# A nanobody interface with a MerR-type helix-turn-helix protein

The target was an HTH merR-type domain-containing protein from an unclassified Chloroflexota bacterium, and the sequence used may represent only one domain. The site lay at its C-terminal end and comprised helical residues, the loop between them and the tail of the chain.

Target sequence: MTQPVEPGHGSSPSQTILGKYTMSVTVTMTGVYAHRIRRFEQFGLLSPCRSKAGQRLYSDPEVEMIKEIARLEKEGANLAGIKLILAMRRGERE

The binder was a 119-residue nanobody (VHH), numbered sequentially along the chain, as was the target.

Starting binder sequence: EVQLVESGGGLVQPGGSLRLSCAASGFTFSSYDMSWVRQAPGKGLEWVSYISDDGSETNYADSVKGRFTISRDNSKNTLYLQMNSLRAEDTASYYCARDPDGPSGKPVWGQGTLVTVSS

Structure prediction before any mutation:
Amino acid sequence: MTQPVEPGHGSSPSQTILGKYTMSVTVTMTGVYAHRIRRFEQFGLLSPCRSKAGQRLYSDPEVEMIKEIARLEKEGANLAGIKLILAMRRGERE
Amino acid sequence: EVQLVESGGGLVQPGGSLRLSCAASGFTFSSYDMSWVRQAPGKGLEWVSYISDDGSETNYADSVKGRFTISRDNSKNTLYLQMNSLRAEDTASYYCARDPDGPSGKPVWGQGTLVTVSS
């Protein structure tokens, strides 16, 4: 049976992956509208942390991911195709 | 277990046509969205086309729109890519891929079939 093992991505008493940027800052940094970033999250391409007030907080790797997703969309890929390509590039195979 | 086996590649002249096939086994084919992905020699992976599990939705990279057609036959567990008006830049290994299922799902892909478009 698999056990969730999320070092650096789960809650622990020490360091966690730090969300740094609110949605509005992320929009400015990436040039990607908030509604599209939310769509990326809904499709499972992003999983931002939440602040205590419930705001999405994006990490540096997630900002780079948003930029890459937007670039692939400009090349004609739909979100399903983008998810596939990103997983294959990382060597993620069942 | 889960297997995807591509076939139908070969040498073809510019302007020619090929039809690729992908035989799926070891899973419920009709429950998964599928894609074609290609890799030109010395280049990175490029997504080519997508088809939904029931075949009702398709999508294509801009570089292949109007020339390539993805299809599937769920009764035969087979995915197809019809490639028309082939160009030298279509030269690549073509992989059949099972799209990830959900946020933590991972793809499966085959060994690929080589398409060479040359005069």

All structures and binding effects described here came from computation, and none was measured.

In the starting model, binder framework residues V37, L45 and W47 covered a hydrophobic helical face formed by target L84, I85 and M88. Binder CDR2 lay near target N78 and A80, while CDR3 and framework W109 reached the target's tail, E92 to E94. Each variant was made from, and compared with, the best design at that point, termed the parent.

## CDR3 and the target's tail

Variant 1 combined Y50H, R98G, K106E and P107V, and its complex was predicted to be much looser than the parent's. It could not be placed reliably on the target. In the parent, binder R98 formed a salt bridge with target E94, and binder K106 lay against the same residue. Removing one positive charge and reversing the other plausibly made this acidic tail less welcome, although no replacement was isolated.

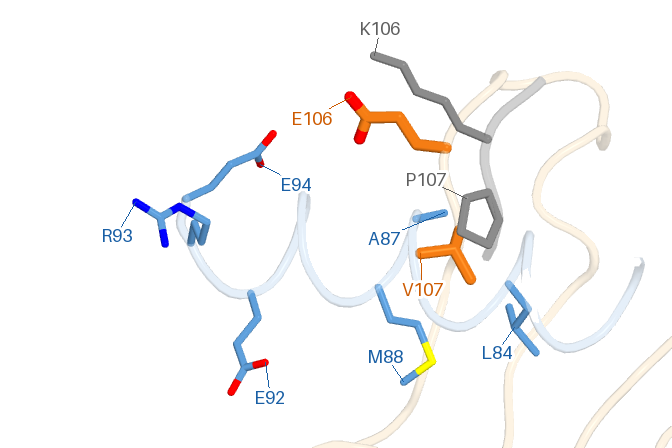
Binder P107V and K106E near target L84, A87, M88 and E92 to E94, with old side chains gray, new ones orange and target residues blue. Dashes in these pictures mark polar contacts in a single prediction; a bond that most other predictions lack is treated as absent in the text.

For variant 2, carrying S35D, R98Q, D99L and P107L, association was predicted to be strongly disfavored. No dependable binding mode emerged. Glutamine could not preserve the salt bridge to target E94, and S35D introduced a charge near hydrophobic target L84; either may have contributed.

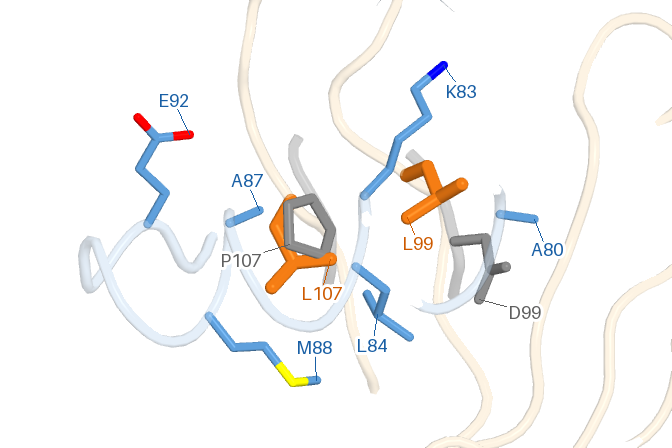
Binder P107L and D99L with target A80, K83, L84, A87, M88 and E92.

Variant 3 carried D99L alone, which in silico should leave affinity essentially unchanged. The aspartate had only grazed target A80 and L84, whereas leucine rested against both. However, binder P100 lost contact with target L84, and the hydrogen bond from binder G102 to target K83 disappeared. The gains and losses may have cancelled, and the parent was retained.

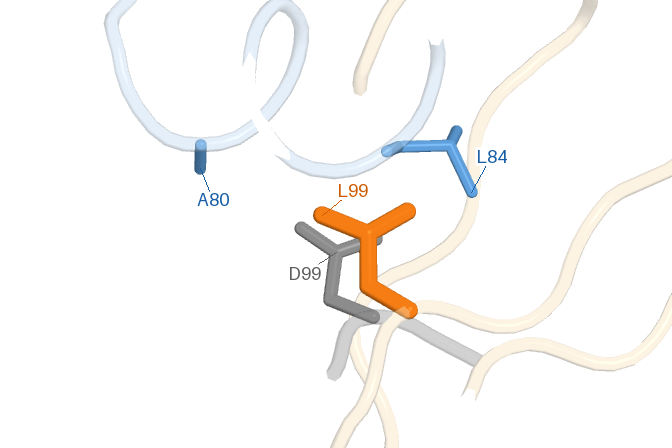
Binder D99L beside target A80 and L84.

In variant 4, the computed effect of P107D on binding was strongly negative. The proline had nestled against target L84, A87, M88 and E92, with a main-chain hydrogen bond to target E94. The variant's position was uncertain, but a carboxylate would be expected to suit these nonpolar and acidic surroundings poorly.

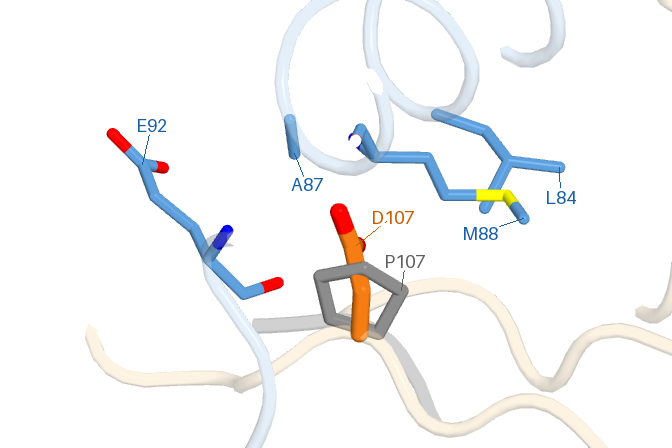
Binder P107D, overlaid on the parent's pose, with target L84, A87, M88 and E92.

Variant 5, with R98H, D99V, P103Y and P107H, had lower predicted affinity than the parent. Its orientation on the target was unresolved. Histidine is shorter than arginine and mostly neutral, making it an unlikely substitute opposite target E94, but the other replacements confounded this interpretation.

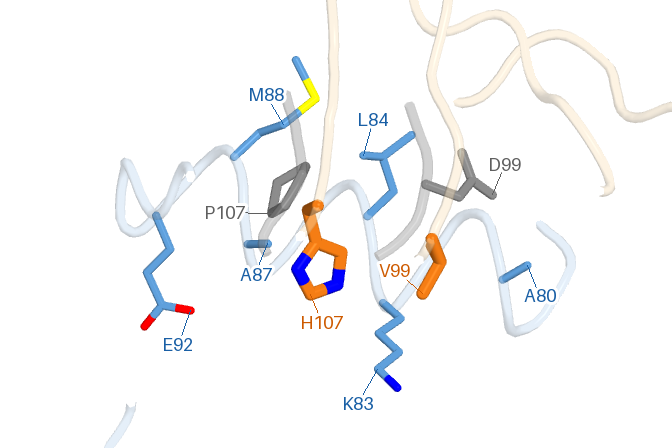
Binder P107H and D99V with target A80, K83, L84, A87, M88 and E92.

In variant 6, R98K, G102M, K106R and V108F together sharply reduced modelled affinity. No trustworthy complex was obtained, although both positive charges near target E94 were preserved. Charge alone therefore appeared insufficient; altered side-chain geometry or the added bulk at binder positions 102 and 108 may have mattered.

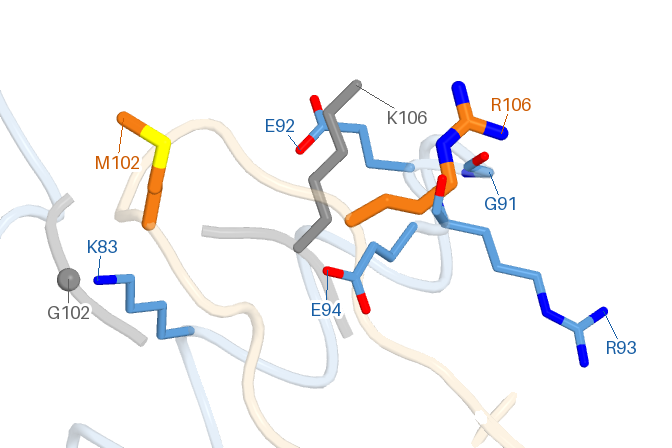
Binder K106R and G102M, overlaid on the parent's pose, with target K83 and G91 to E94.

Variant 7 isolated P107H, and its complex was predicted to be looser than the parent's. The model did not settle on a reliable arrangement. A larger, polar ring probably fitted poorly where proline had met target L84, A87 and M88.

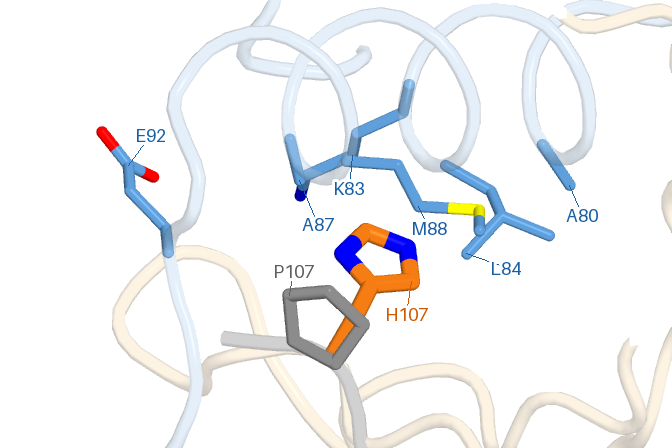
Binder P107H with target A80, K83, L84, A87, M88 and E92.

For variant 8, carrying only R98V, predicted association was disfavored relative to the parent. Its placement was also uncertain. Valine has neither the reach nor the charge to pair with target E94, so the result supported a role for the arginine's salt bridge.

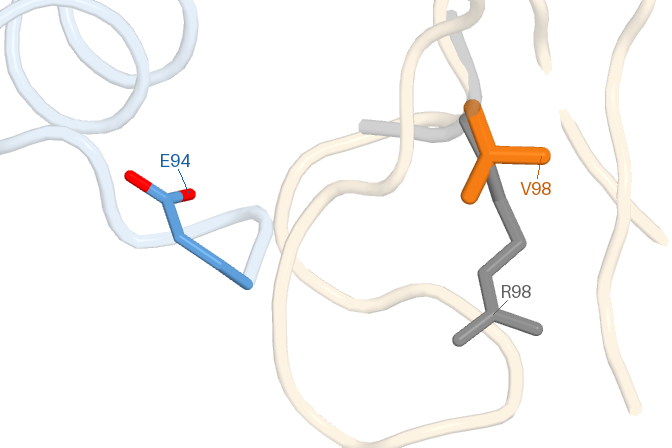
Binder R98V and target E94.

Variant 9 combined S35Y, D99L, K106H and P107D, which in silico should lower affinity substantially. No credible interface was modelled. P107D had been strongly unfavorable alone and could have accounted for the result.

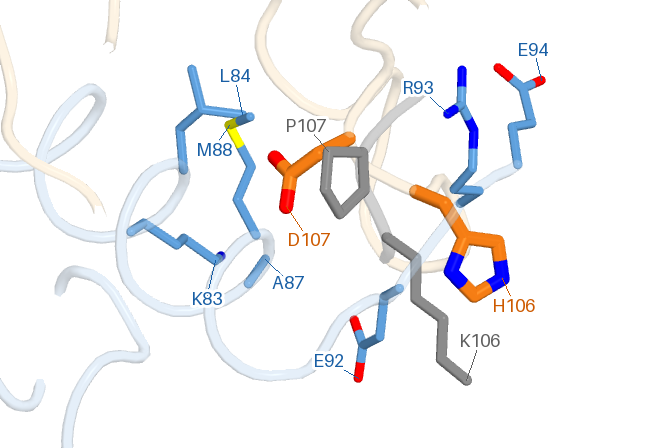
Binder P107D and K106H with target K83, L84, A87, M88 and E92 to E94.

In variant 10, the computed outcome of R98K, P100M, G102D and P107M was strongly negative for binding. The binder's position remained ambiguous. Both prolines had contacted target L84, and exchanging them for flexible methionines may have disturbed the shape of CDR3. The starting design remained the parent.

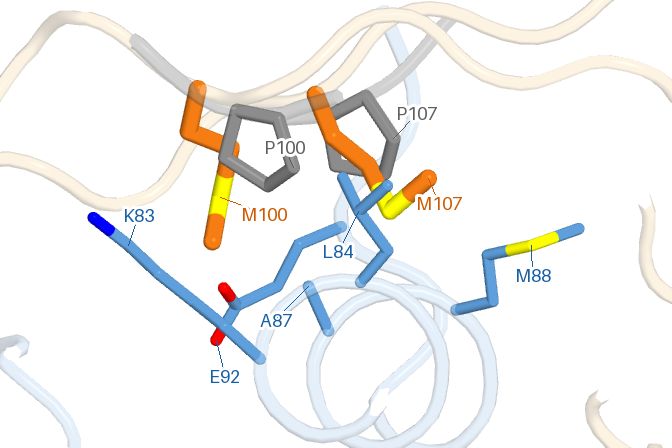
Binder P107M and P100M with target K83, L84, A87, M88 and E92.

## The CDR loops along the target helix

Variant 11 carried Y50G in CDR2, and its predicted affinity increased relative to the parent. The tyrosine had rested on target A80, whereas glycine made no persistent contact. Binder W47 gained contact with target N78, and binder D62 lost its contact and main-chain hydrogen bond with target E75. Removing the ring may have let the binder settle differently against the helix, although the contacts did not fully explain the gain. This variant became the parent.

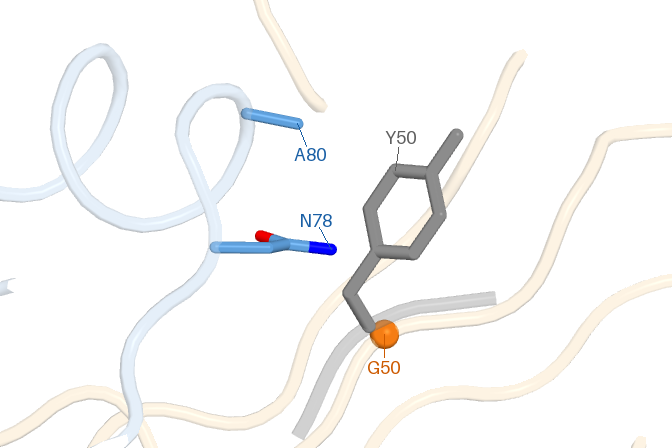
Binder Y50G near target N78 and A80.

In variant 12, S35K, R98Y, G102D and P107M together greatly reduced modelled affinity. No well-defined complex was found. The set removed the salt bridge partner of target E94 and put a charge near target L84, but individual effects could not be separated.

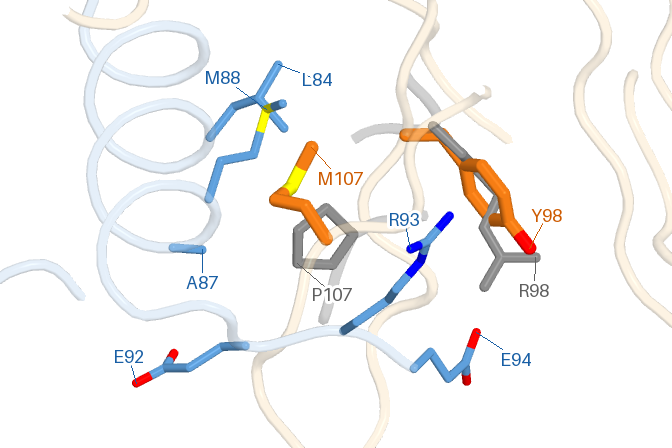
Binder P107M and R98Y, overlaid on the parent's pose, with target L84, A87, M88 and E92 to E94.

Variant 13 bore P107I alone, and its complex was predicted to be far looser than the parent's. It could not be positioned with confidence. Proline in this parent contacted target L84 and A87 and retained the main-chain bond to target E94. Since isoleucine is also nonpolar, the loss suggested that size or backbone shape mattered here as well as polarity.

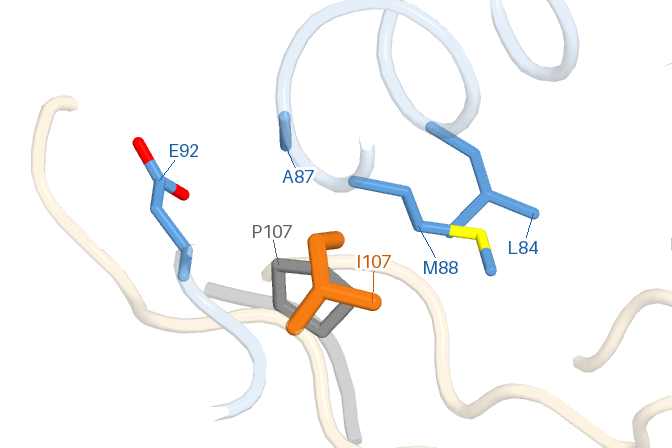
Binder P107I with target L84, A87, M88 and E92.

For variant 14, carrying G102H, computed association was disfavored. The glycine backbone had hydrogen-bonded to target K83, but histidine made no lasting target contact, and binder P100 lost contact with target L84. D99L had lost the same interactions without a net penalty, so the difference may have been that histidine supplied nothing in return.

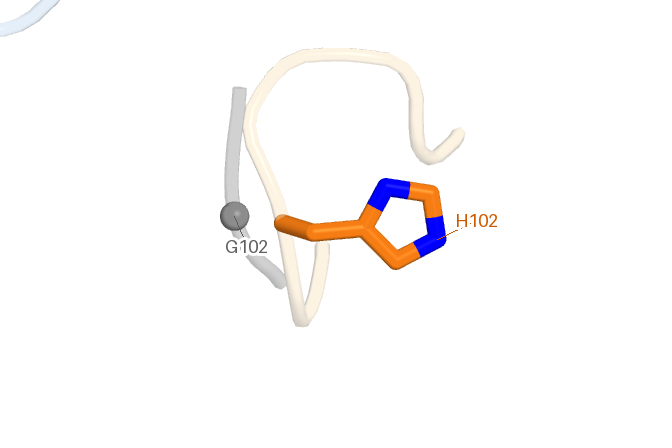
Binder G102H, with no target residue close enough to be drawn.

Variant 15 combined S35R, N59V, D99E and P103I, which in silico should weaken binding considerably. Its binding mode was indeterminate. Valine could not reproduce a side-chain hydrogen bond from binder N59 to target N78, and S35R placed a long, charged residue near target L84. Neither explanation was tested separately.

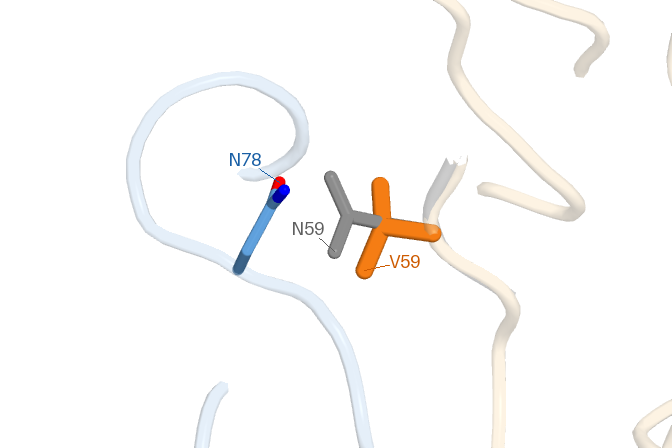
Binder N59V, overlaid on the parent's pose, with target N78.

In variant 16, the computed effect of S35Y was negative for binding. Serine had only brushed target L84, whereas tyrosine lay against target G81 and L84. Binder L45 gained a backbone hydrogen bond to target R89, D62 recovered its bond to target E75, and W47 reached target G76. However, binder V37, W47 and P100 lost contact with target L84, N78 and K83, respectively. The ring may have made its own contacts at the expense of the surrounding fit.

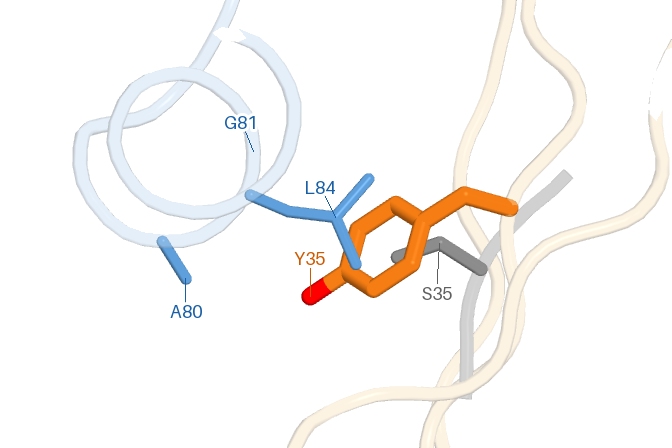
Binder S35Y with target A80, G81 and L84.

## CDR3 between target K83 and E94

Variant 17, with P100T, G102Y, K106Y and P107Y, had much lower predicted affinity than the parent. Binder Y102 contacted target K83, Y106 contacted target R93 and E94, and Y107 contacted target K83, L84 and A87. The framework also gained contacts with target I85 and M88. However, binder T100 lost the proline's hold on target K83 and L84, and the backbone hydrogen bonds at binder positions 102 and 107 disappeared. Added aromatic surface apparently did not compensate.

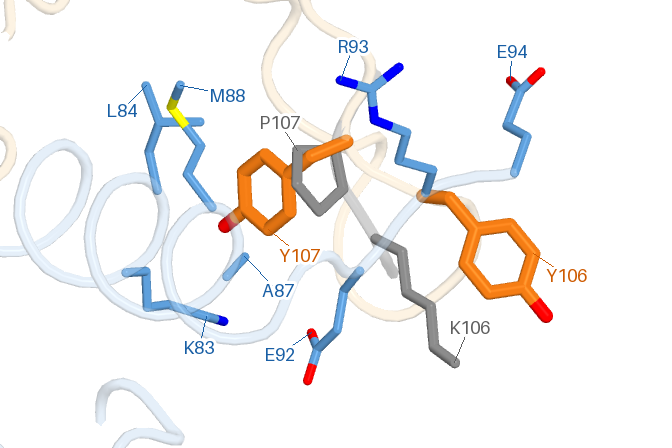
Binder P107Y and K106Y with target K83, L84, A87, M88 and E92 to E94.

In variant 18, N59Y, A97F, P100L and K106Y together markedly reduced modelled affinity. No reliable docking arrangement resulted. Binder A97 and P100 had both adjoined target L84, so larger side chains may have crowded it, although the replacements facing target N78 and the tail could also have contributed.

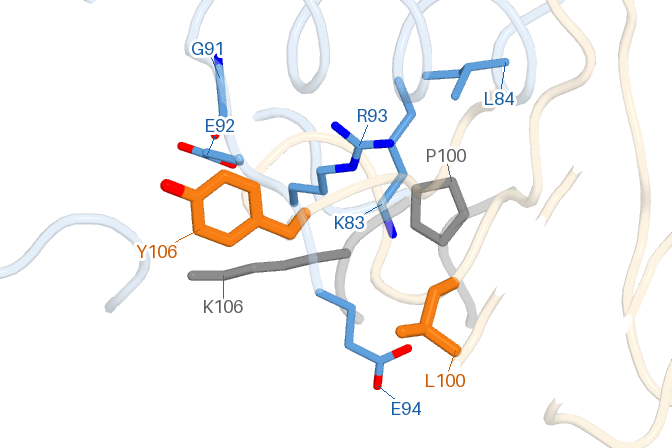
Binder P100L and K106Y, overlaid on the parent's pose, with target K83, L84 and G91 to E94.

Variant 19 bore D99N, G102S, S104P and P107A, and its complex was predicted to be tighter than the parent's. Binder A107 gave up the proline's contacts with target L84 and A87 but kept the main-chain bond to target E94. Binder N99 remained marginal to target A80 and L84, neither S102 nor P104 contacted the target consistently, and K106 lost contact with target E92. The backbone bond from binder position 102 to target K83 was lost, while the unchanged binder D101 gained a salt bridge to that lysine. A reshaped CDR3 may have enabled this pairing, but no single replacement could be credited. All four were carried forward.

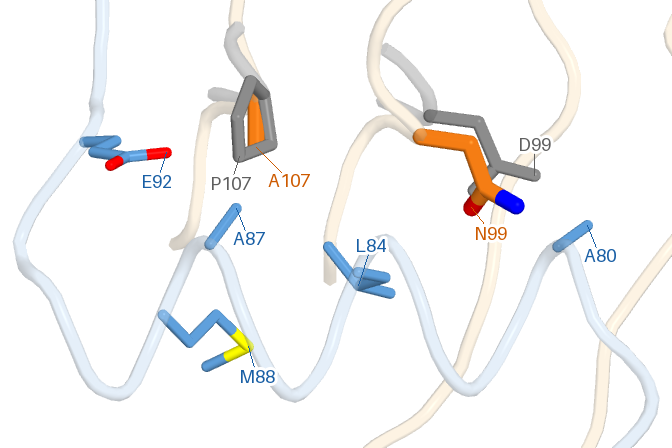
Binder P107A and D99N with target A80, L84, A87, M88 and E92.

## Requirements of the site

Variant 19 was the best design overall, differing from the start by Y50G, D99N, G102S, S104P and P107A. Its predicted binding was far better than that of the starting design, and its interface was modelled with moderate confidence.

Final binder sequence: EVQLVESGGGLVQPGGSLRLSCAASGFTFSSYDMSWVRQAPGKGLEWVSGISDDGSETNYADSVKGRFTISRDNSKNTLYLQMNSLRAEDTASYYCARNPDSPPGKAVWGQGTLVTVSS

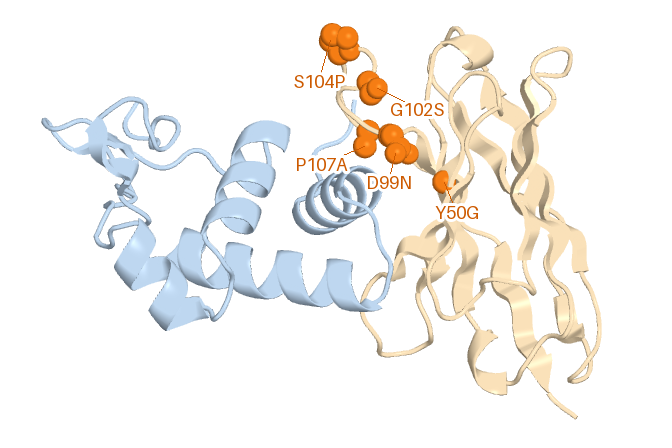
The final complex, with the target pale blue, the binder pale orange and side chains that differ from the start shown as orange spheres.

The predictions favored a nonpolar surface over target L84, I85 and M88, supplied by binder V37, L45, W47, A97, P100 and W109. Of these, the framework residues were never varied, so their importance was inferred from contacts alone. Polar interactions flanked this core: binder R98 paired with target E94, D101 paired with target K83, and N59 hydrogen-bonded to target N78. Binder K106 lay along the tail, which was also held by backbone hydrogen bonds from binder A107 to target E94 and from W109 to target R93.

The predictions also favored arginine at binder position 98 and compact residues elsewhere: glycine at 50, serine at 35, glycine or serine at 102, and proline or alanine at 107. Position 99 was more permissive, accommodating aspartate, leucine or asparagine. The changes to avoid were loss of the positive partner for target E94, a bulky or acidic residue at binder position 107, and large rings at 35 or 102, even where they added contact with the target.